# Nanobody design against a halobacterial output domain

The target was a halobacterial output domain-containing protein from Natronoarchaeum.

Target sequence: MSDGSDDRDTGRRFTFDPDEQPSTVVTEAVAEVRDLEQDELPPLYDAIDGDRLDDVVRSDDPLPAGEPVRVRFRYAGCEITVTSHGAITVSEVDSDDDR

Starting nanobody (VHH), numbered sequentially along its chain: QVQLVESGGGLVQAGGSLRLSCAVSGRNFRIYGMGWFRQAPGKEREFVAGINWDDGSTYVADSAKGRFTISRDNAKNSVYLQMDSLKPEDTALYYCAATVITLFGNNDAVVSRDYWGQGTQVTVSS

Co-folded model of the target and the binder:
């Protein structure tokens, strides 16, 4: 179970405040990890619906069921995990099983 | 809806054994992992044992190593905690927990959530 250990910290960690949109912070974080300008990244929508990501991560089902919420996806050559407690992890993806 | 159903708690003499069971029910989900936590009166909840659903690997907290064994039944979406050589210090409310994965929309994204049971009491008398 994930509760007995930290997630493996193989990537760079970012955070979002309660009044920030997770989707916006994701694009900023990926740009920093890839050392690119944001306008050099592909549109986030090609990988995930950003508005829906924001809704799922910031809204809860009744407690205690279903918390914490974590969304994991790939975007712009990175693997990204966004959590409802405000953490974003970005790791560059190795291409050893890429086709 | 995903639900966890726990059973197996009770009153037992020190040195005795109990077996806890927990089943996940619902539709359109996959289990990532399951485990057991416990909370004694006046103490914080602590991890006891867990099992990864992909490869069946297990982890048991130091306080329970050699005495507790976690196992699973994939066909029943169930996890079990065999508790042997019980001590009065093991007295607690034992909670089953599961990390469950669902798909996020039409892409490869996944959502994971942790679900908890309501707990089953284990009481070990000296």

All structures and binding effects described here were predicted by computation, and none was measured.

## Round 1: A109R

The starting nanobody served as the first reference. A109R replaced a CDR3 alanine that rested against target F73. The variant ranked far worse and could not be placed reliably on the target. A long, charged arginine probably did not fit where a methyl group had met the aromatic ring.

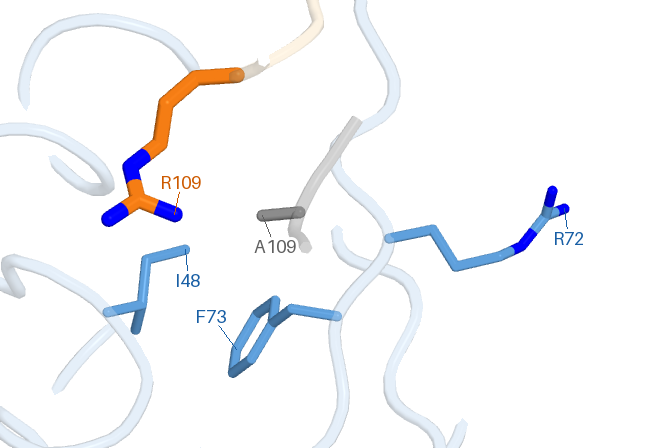
A109R laid onto the reference pose, with the old side chain in gray, the new one in orange and target I48, R72 and F73 in blue. Each close-up shows one of several predicted models, with close polar atoms joined by dashes; some don't hold up in repeat predictions, and the text doesn't count them.

## Round 2: N107I+Y115N

In CDR3, N107 hydrogen-bonded to the backbone of target A47, and Y115 lay against target A65 and G66. Mutating both made predicted binding far weaker, with no dependable pose. Isoleucine has no side-chain hydrogen-bonding group and asparagine offers less surface than tyrosine, so either mutation could have been responsible.

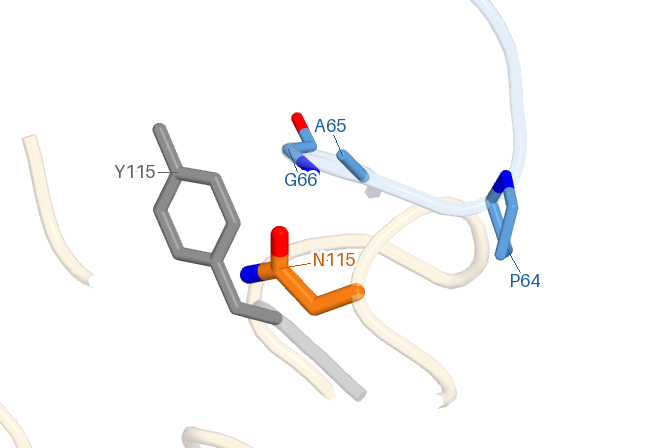
Y115N laid onto the reference pose, beside target P64, A65 and G66.

## Round 3: T99L+V110I

Binder T99 had no lasting target contact, while V110 paired backbone to backbone with target R72. The double CDR3 mutant came out behind in the prediction. Its placement was uncertain, so no contacts showed which of the larger side chains was at fault.

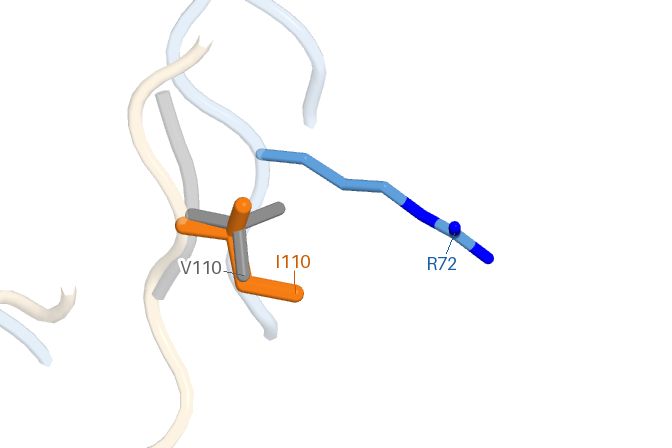
V110I beside target R72.

## Round 4: N106K+S112Y

N106 made no persistent contact with the target, and S112, further along CDR3, shared a backbone hydrogen bond with target R70. This pair of mutations ranked better and became the reference.

K106 hydrogen-bonded to the backbone of target Y45 and leaned on D46, an acidic neighbor suited to lysine. Y112 kept the backbone bond, lay against target R70 and R72, and hydrogen-bonded to R72. Binder R113 lost contact with target V69. Both new side chains added interactions, so the gain could not be assigned to either alone.

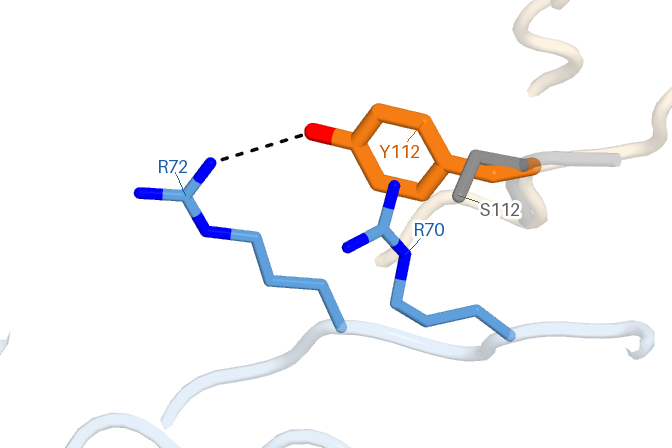
S112Y with target R70 and R72.

## Round 5: Y59Q

Y59Q changed a CDR2 residue that had no regular partner on the target. Predicted binding was essentially unchanged, and the mutation was not kept. Q59 found no partner either, which suggested that the position mattered little, although a few CDR3 contacts rearranged.

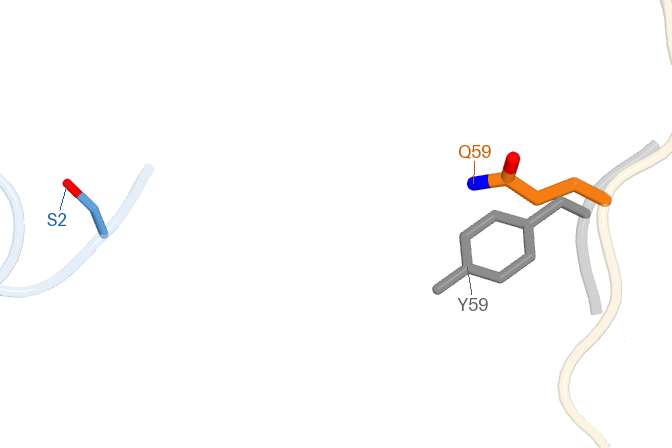
Y59Q with target S2.

## Round 6: V110T

In the reference, binder V110 both paired with the backbone of target R72 and packed against that residue. The threonine variant ranked worse. The backbone bond survived, but the packing disappeared, as did the hydrogen bond from binder Y112 to R72. Trading a methyl group for a hydroxyl may have disturbed how the arginine sat against these binder residues.

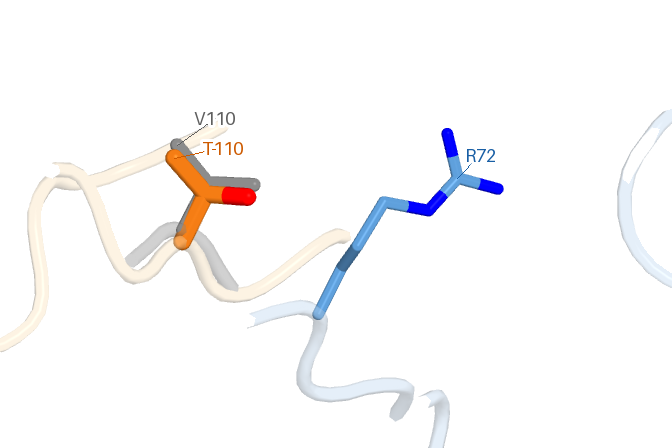
V110T next to target R72.

## Round 7: A97L+V110R

A97, at the base of CDR3, only grazed target M1, whereas V110 held its backbone bond and packing with target R72. The variant came out far behind in the prediction and had no well-defined pose. Target R72 may have repelled the new arginine, or leucine may have crowded the base of the loop.

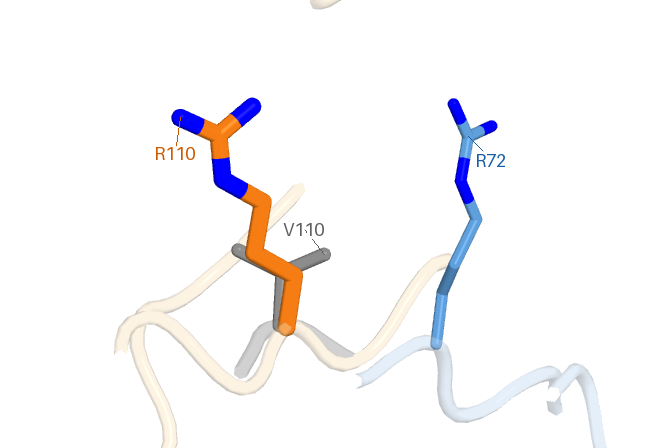
V110R with target R72.

## Round 8: G33L+V110T+D114W

G33 in CDR1 had no stable target contact, and binder V110 sat against target R72. Binder D114 touched target E67 and hydrogen-bonded to its backbone, which brought like charges close together. With all three mutated, predicted binding was weaker.

L33 did not engage the target, T110 kept only the backbone bond, and W114 lay on target E67 without the hydrogen bond. Binder K106 also came away from target D46. Any relief of charge repulsion apparently failed to offset these losses.

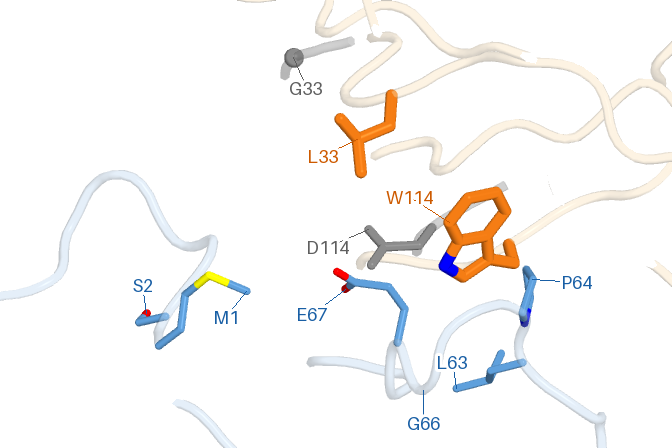
D114W and G33L with target M1, S2, L63, P64, G66 and E67.

## Round 9: N107I

Binder N107, which only brushed target A47 in this reference, was now mutated alone. N107I ranked far worse, and no reliable binding mode emerged. So light a contact did not explain so large a loss. Asparagine may have supported the loop's shape or suited the polar target backbone nearby, and its removal could also have accounted for round 2.

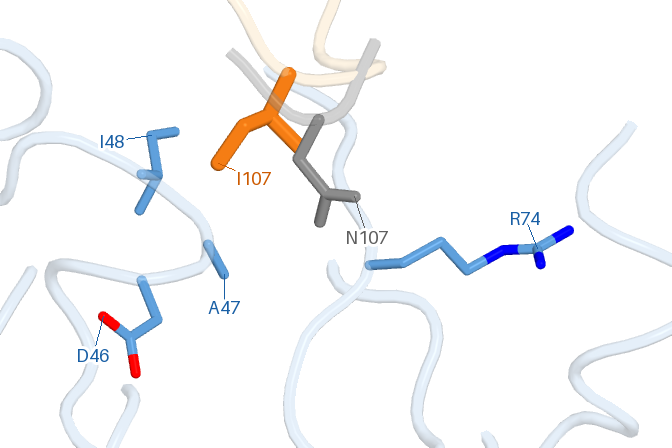
N107I among target D46, A47, I48 and R74.

## Round 10: G33L+V110T+Y112E

Binder G33 lacked a target partner, and V110 paired with and packed against target R72. Binder Y112 bonded to the backbone of target R70, lay against both arginines and hydrogen-bonded to R72. The triple mutant came out far ahead in the prediction and became the reference.

E112 retained the backbone bond and formed salt bridges with target R8 and R70, despite the nearby negative charge of target E67. L33 touched E67, and T110 kept its backbone pairing. Binder Y32 gained contact with target R8, and binder V111 with target V71. The other two mutations had also been present in round 8, so charge pairing by E112 was the likeliest explanation, though this round did not isolate it.

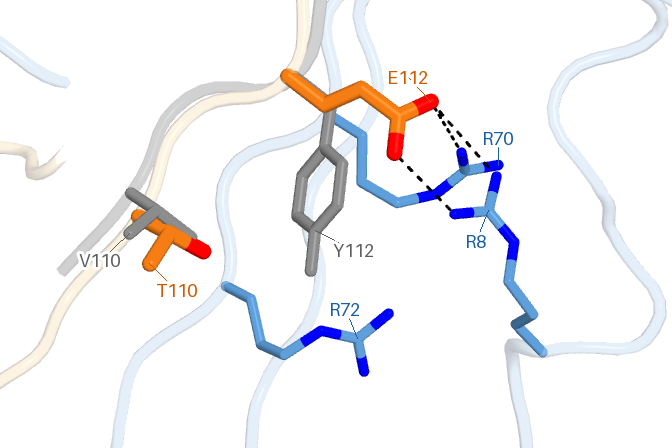
Y112E and V110T with target R8, R70 and R72.

## Round 11: G105A+D108N+E112S

Within CDR3, G105 lightly touched target R52, D108 had no consistent contact, and E112 bridged to target R8 and R70. Predicted binding was far weaker for the variant, whose position on the target was unresolved. Removing two negative charges plausibly reduced attraction to the arginines, and alanine may have restricted a turn that needed glycine.

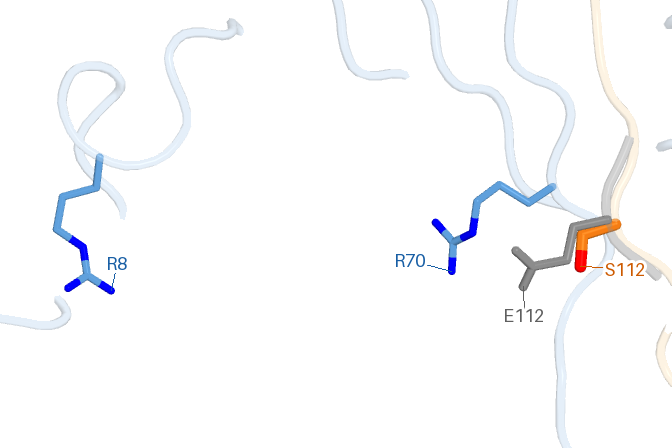
E112S with target R8 and R70.

## Round 12: V111K

Binder V111 sat against target V71. Lysine in its place ranked far worse. K111 met target V69 instead, binder E112 exchanged its salt bridge to target R8 for one to R72, and binder Y32 lost R8 as well. A charge among the target's valines was probably costly and may have unsettled the neighboring contacts.

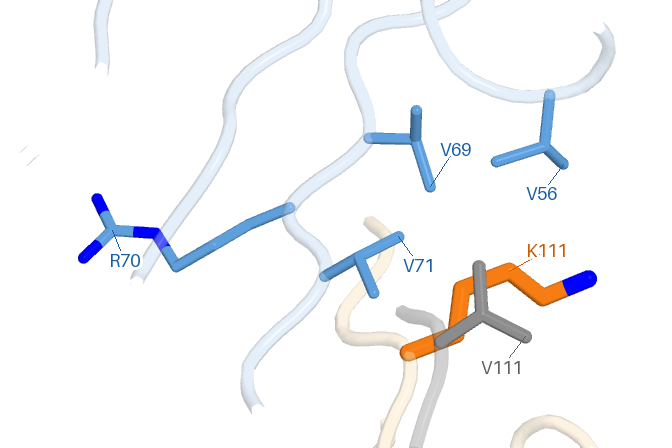
V111K with target V56, V69, R70 and V71.

## Round 13: E112S

This round changed only binder E112, the salt-bridge partner of target R8 and R70. Serine came out behind in the prediction. It preserved the backbone bond to R70, but the salt bridges were gone, along with the contact between binder Y32 and R8. This supported a contribution from the glutamate side chain itself, and suggested that G105A, D108N or both had added to the larger loss in round 11.

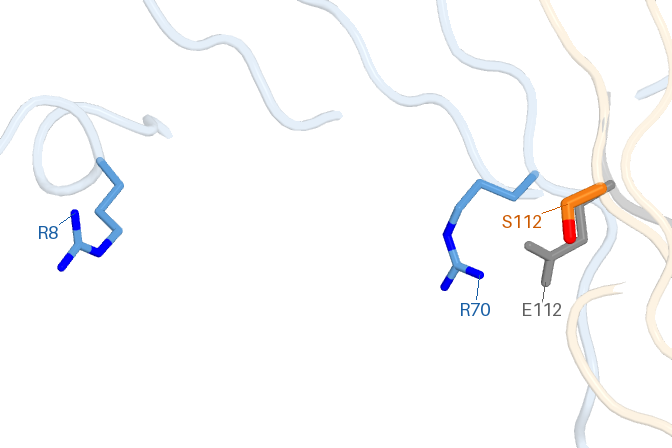
The single mutation E112S beside target R8 and R70.

## Round 14: G105S

Binder G105 made only glancing contact with target R52. With serine there, predicted binding was weaker. The nanobody shifted on the target, and S105 just reached target I48. Glycine allows backbone angles that other residues disfavor, so even a small side chain may have reshaped the loop.

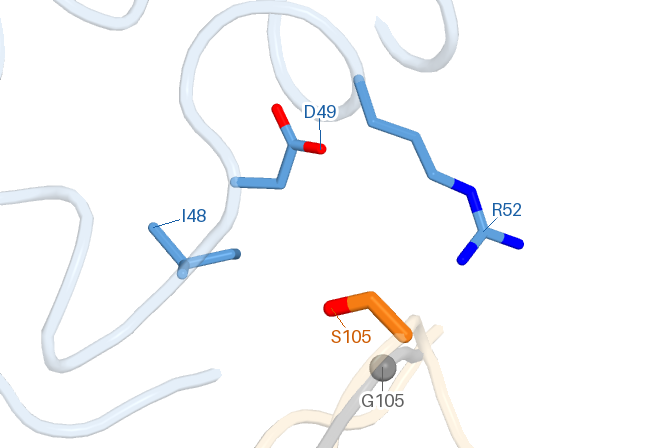
G105S near target I48, D49 and R52.

## Round 15: L103P

L103 lay in CDR3 without any sustained target contact. L103P ranked better and was carried forward in the new reference. Proline did not engage the target either, so the contacts did not explain the gain. Its ring may have stiffened the loop in a shape that presented the neighboring F104 well.

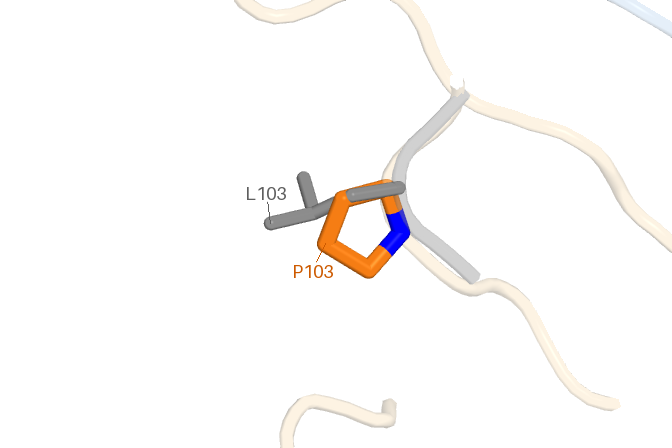
L103P, with no target residue close enough to draw.

## Round 16: K106F+V111Y

Binder K106 hydrogen-bonded to the backbone of target Y45, and binder V111 rested on target V71. The two aromatic replacements came out behind in the prediction. F106 held no target contact, Y111 met target V56 and V69 instead of V71, and binder D114 moved from target P68 to E67. The lost hydrogen bond, a hydroxyl among nonpolar residues, or both could have caused the drop.

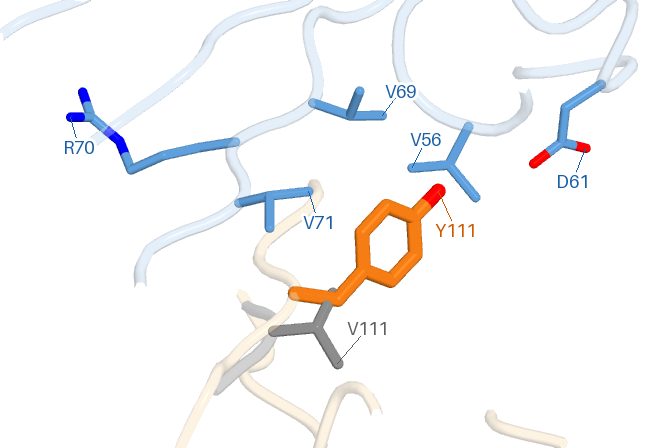
V111Y with target V56, D61, V69, R70 and V71.

## Round 17: V111F

The binder valine facing target V71 was next replaced by phenylalanine alone. The variant ranked about level with the reference, which kept V111. F111 reached target V56 and V69 while holding V71, but binder D114 lost its contact with target P68. The site seemed to tolerate a larger nonpolar group without rewarding it.

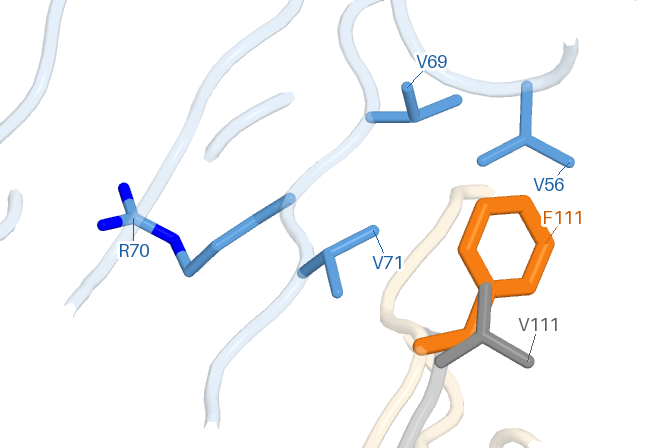
V111F with target V56, V69, R70 and V71.

## Round 18: Y32L+F104L

Y32 in CDR1 lay against target R8, and F104 in CDR3 nestled among target I48, R52, L53, V56 and V71. Changing both to leucine made predicted binding far weaker.

L104 reached only I48 and V71, and L32 lost the target. Binder E112 gave up its salt bridge to target R8 and its packing against R70. Binder V111 slid from target V71 to V56, and binder W116 picked up target P64. Leucine probably underfilled the hydrophobic pocket, but that effect could not be separated from the losses around R8.

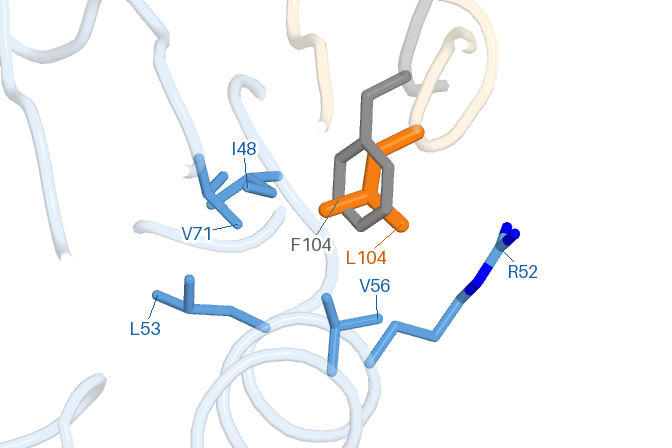
F104L among target I48, R52, L53, V56 and V71.

## Round 19: V111I+E112Q+D114W

In CDR3, V111 touched target V71, E112 paired with target R8 and R70, and D114 rested on target P68. The triple mutant ranked worse.

The pose moved, with I111 spanning target V56, V69 and V71, W114 meeting target E67, and binder W116 reaching target P64. Q112 kept only the backbone bond, and binder Y32 left R8. The added nonpolar contact apparently did not make up for the missing charge, in line with round 13.

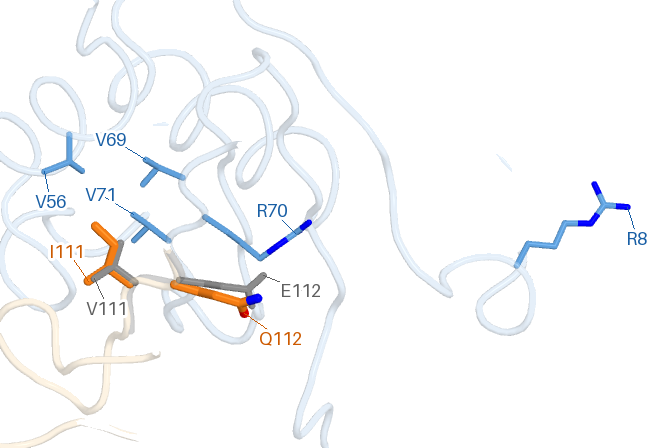
E112Q and V111I with target R8, V56, V69, R70 and V71.

## The final design

The best design overall was the reference from round 15, which carried G33L+L103P+N106K+V110T+S112E relative to the start. It ranked far better than the starting nanobody, and its interface was predicted with confidence.

Final sequence: QVQLVESGGGLVQAGGSLRLSCAVSGRNFRIYLMGWFRQAPGKEREFVAGINWDDGSTYVADSAKGRFTISRDNAKNSVYLQMDSLKPEDTALYYCAATVITPFGKNDATVERDYWGQGTQVTVSS

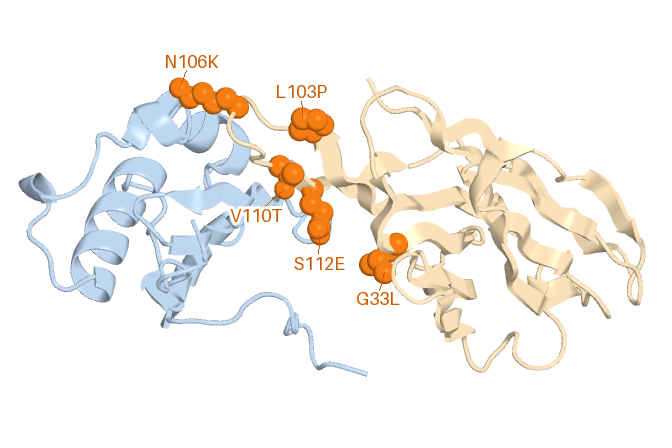
The whole final complex, with the target in pale blue, the binder in pale orange and the side chains that differ from the start as orange spheres.

## What the predictions favored

The predictions favored a binder whose CDR3 paired with a target strand, through backbone hydrogen bonds from positions 110 and 112 to target R72 and R70. Nonpolar side chains accompanied this pairing. The aromatic F104 sat between the target's helical residues and strand residue V71, and the small A109 lay against target F73. Binder position 111 suited a hydrophobic residue, with valine and phenylalanine about equal.

Around that core, the preferred binder residues were polar. Glutamate at 112 matched target R8 and R70, with Y32 also resting on R8. N107 hydrogen-bonded to the backbone of target D46 and A47, and K106 to that of target Y45. Proline at 103 and glycine at 105 were favored, probably for loop shape. L33 and T110 were carried along without separate evidence of benefit, and V110T alone had ranked worse alongside Y112.

The predictions argued against positive charge at binder positions 109 and 111, and possibly 110, and against isoleucine at 107, a side chain at 105 or loss of the acid at 112. Shrinking F104 also looked risky, although it was tested only together with Y32L.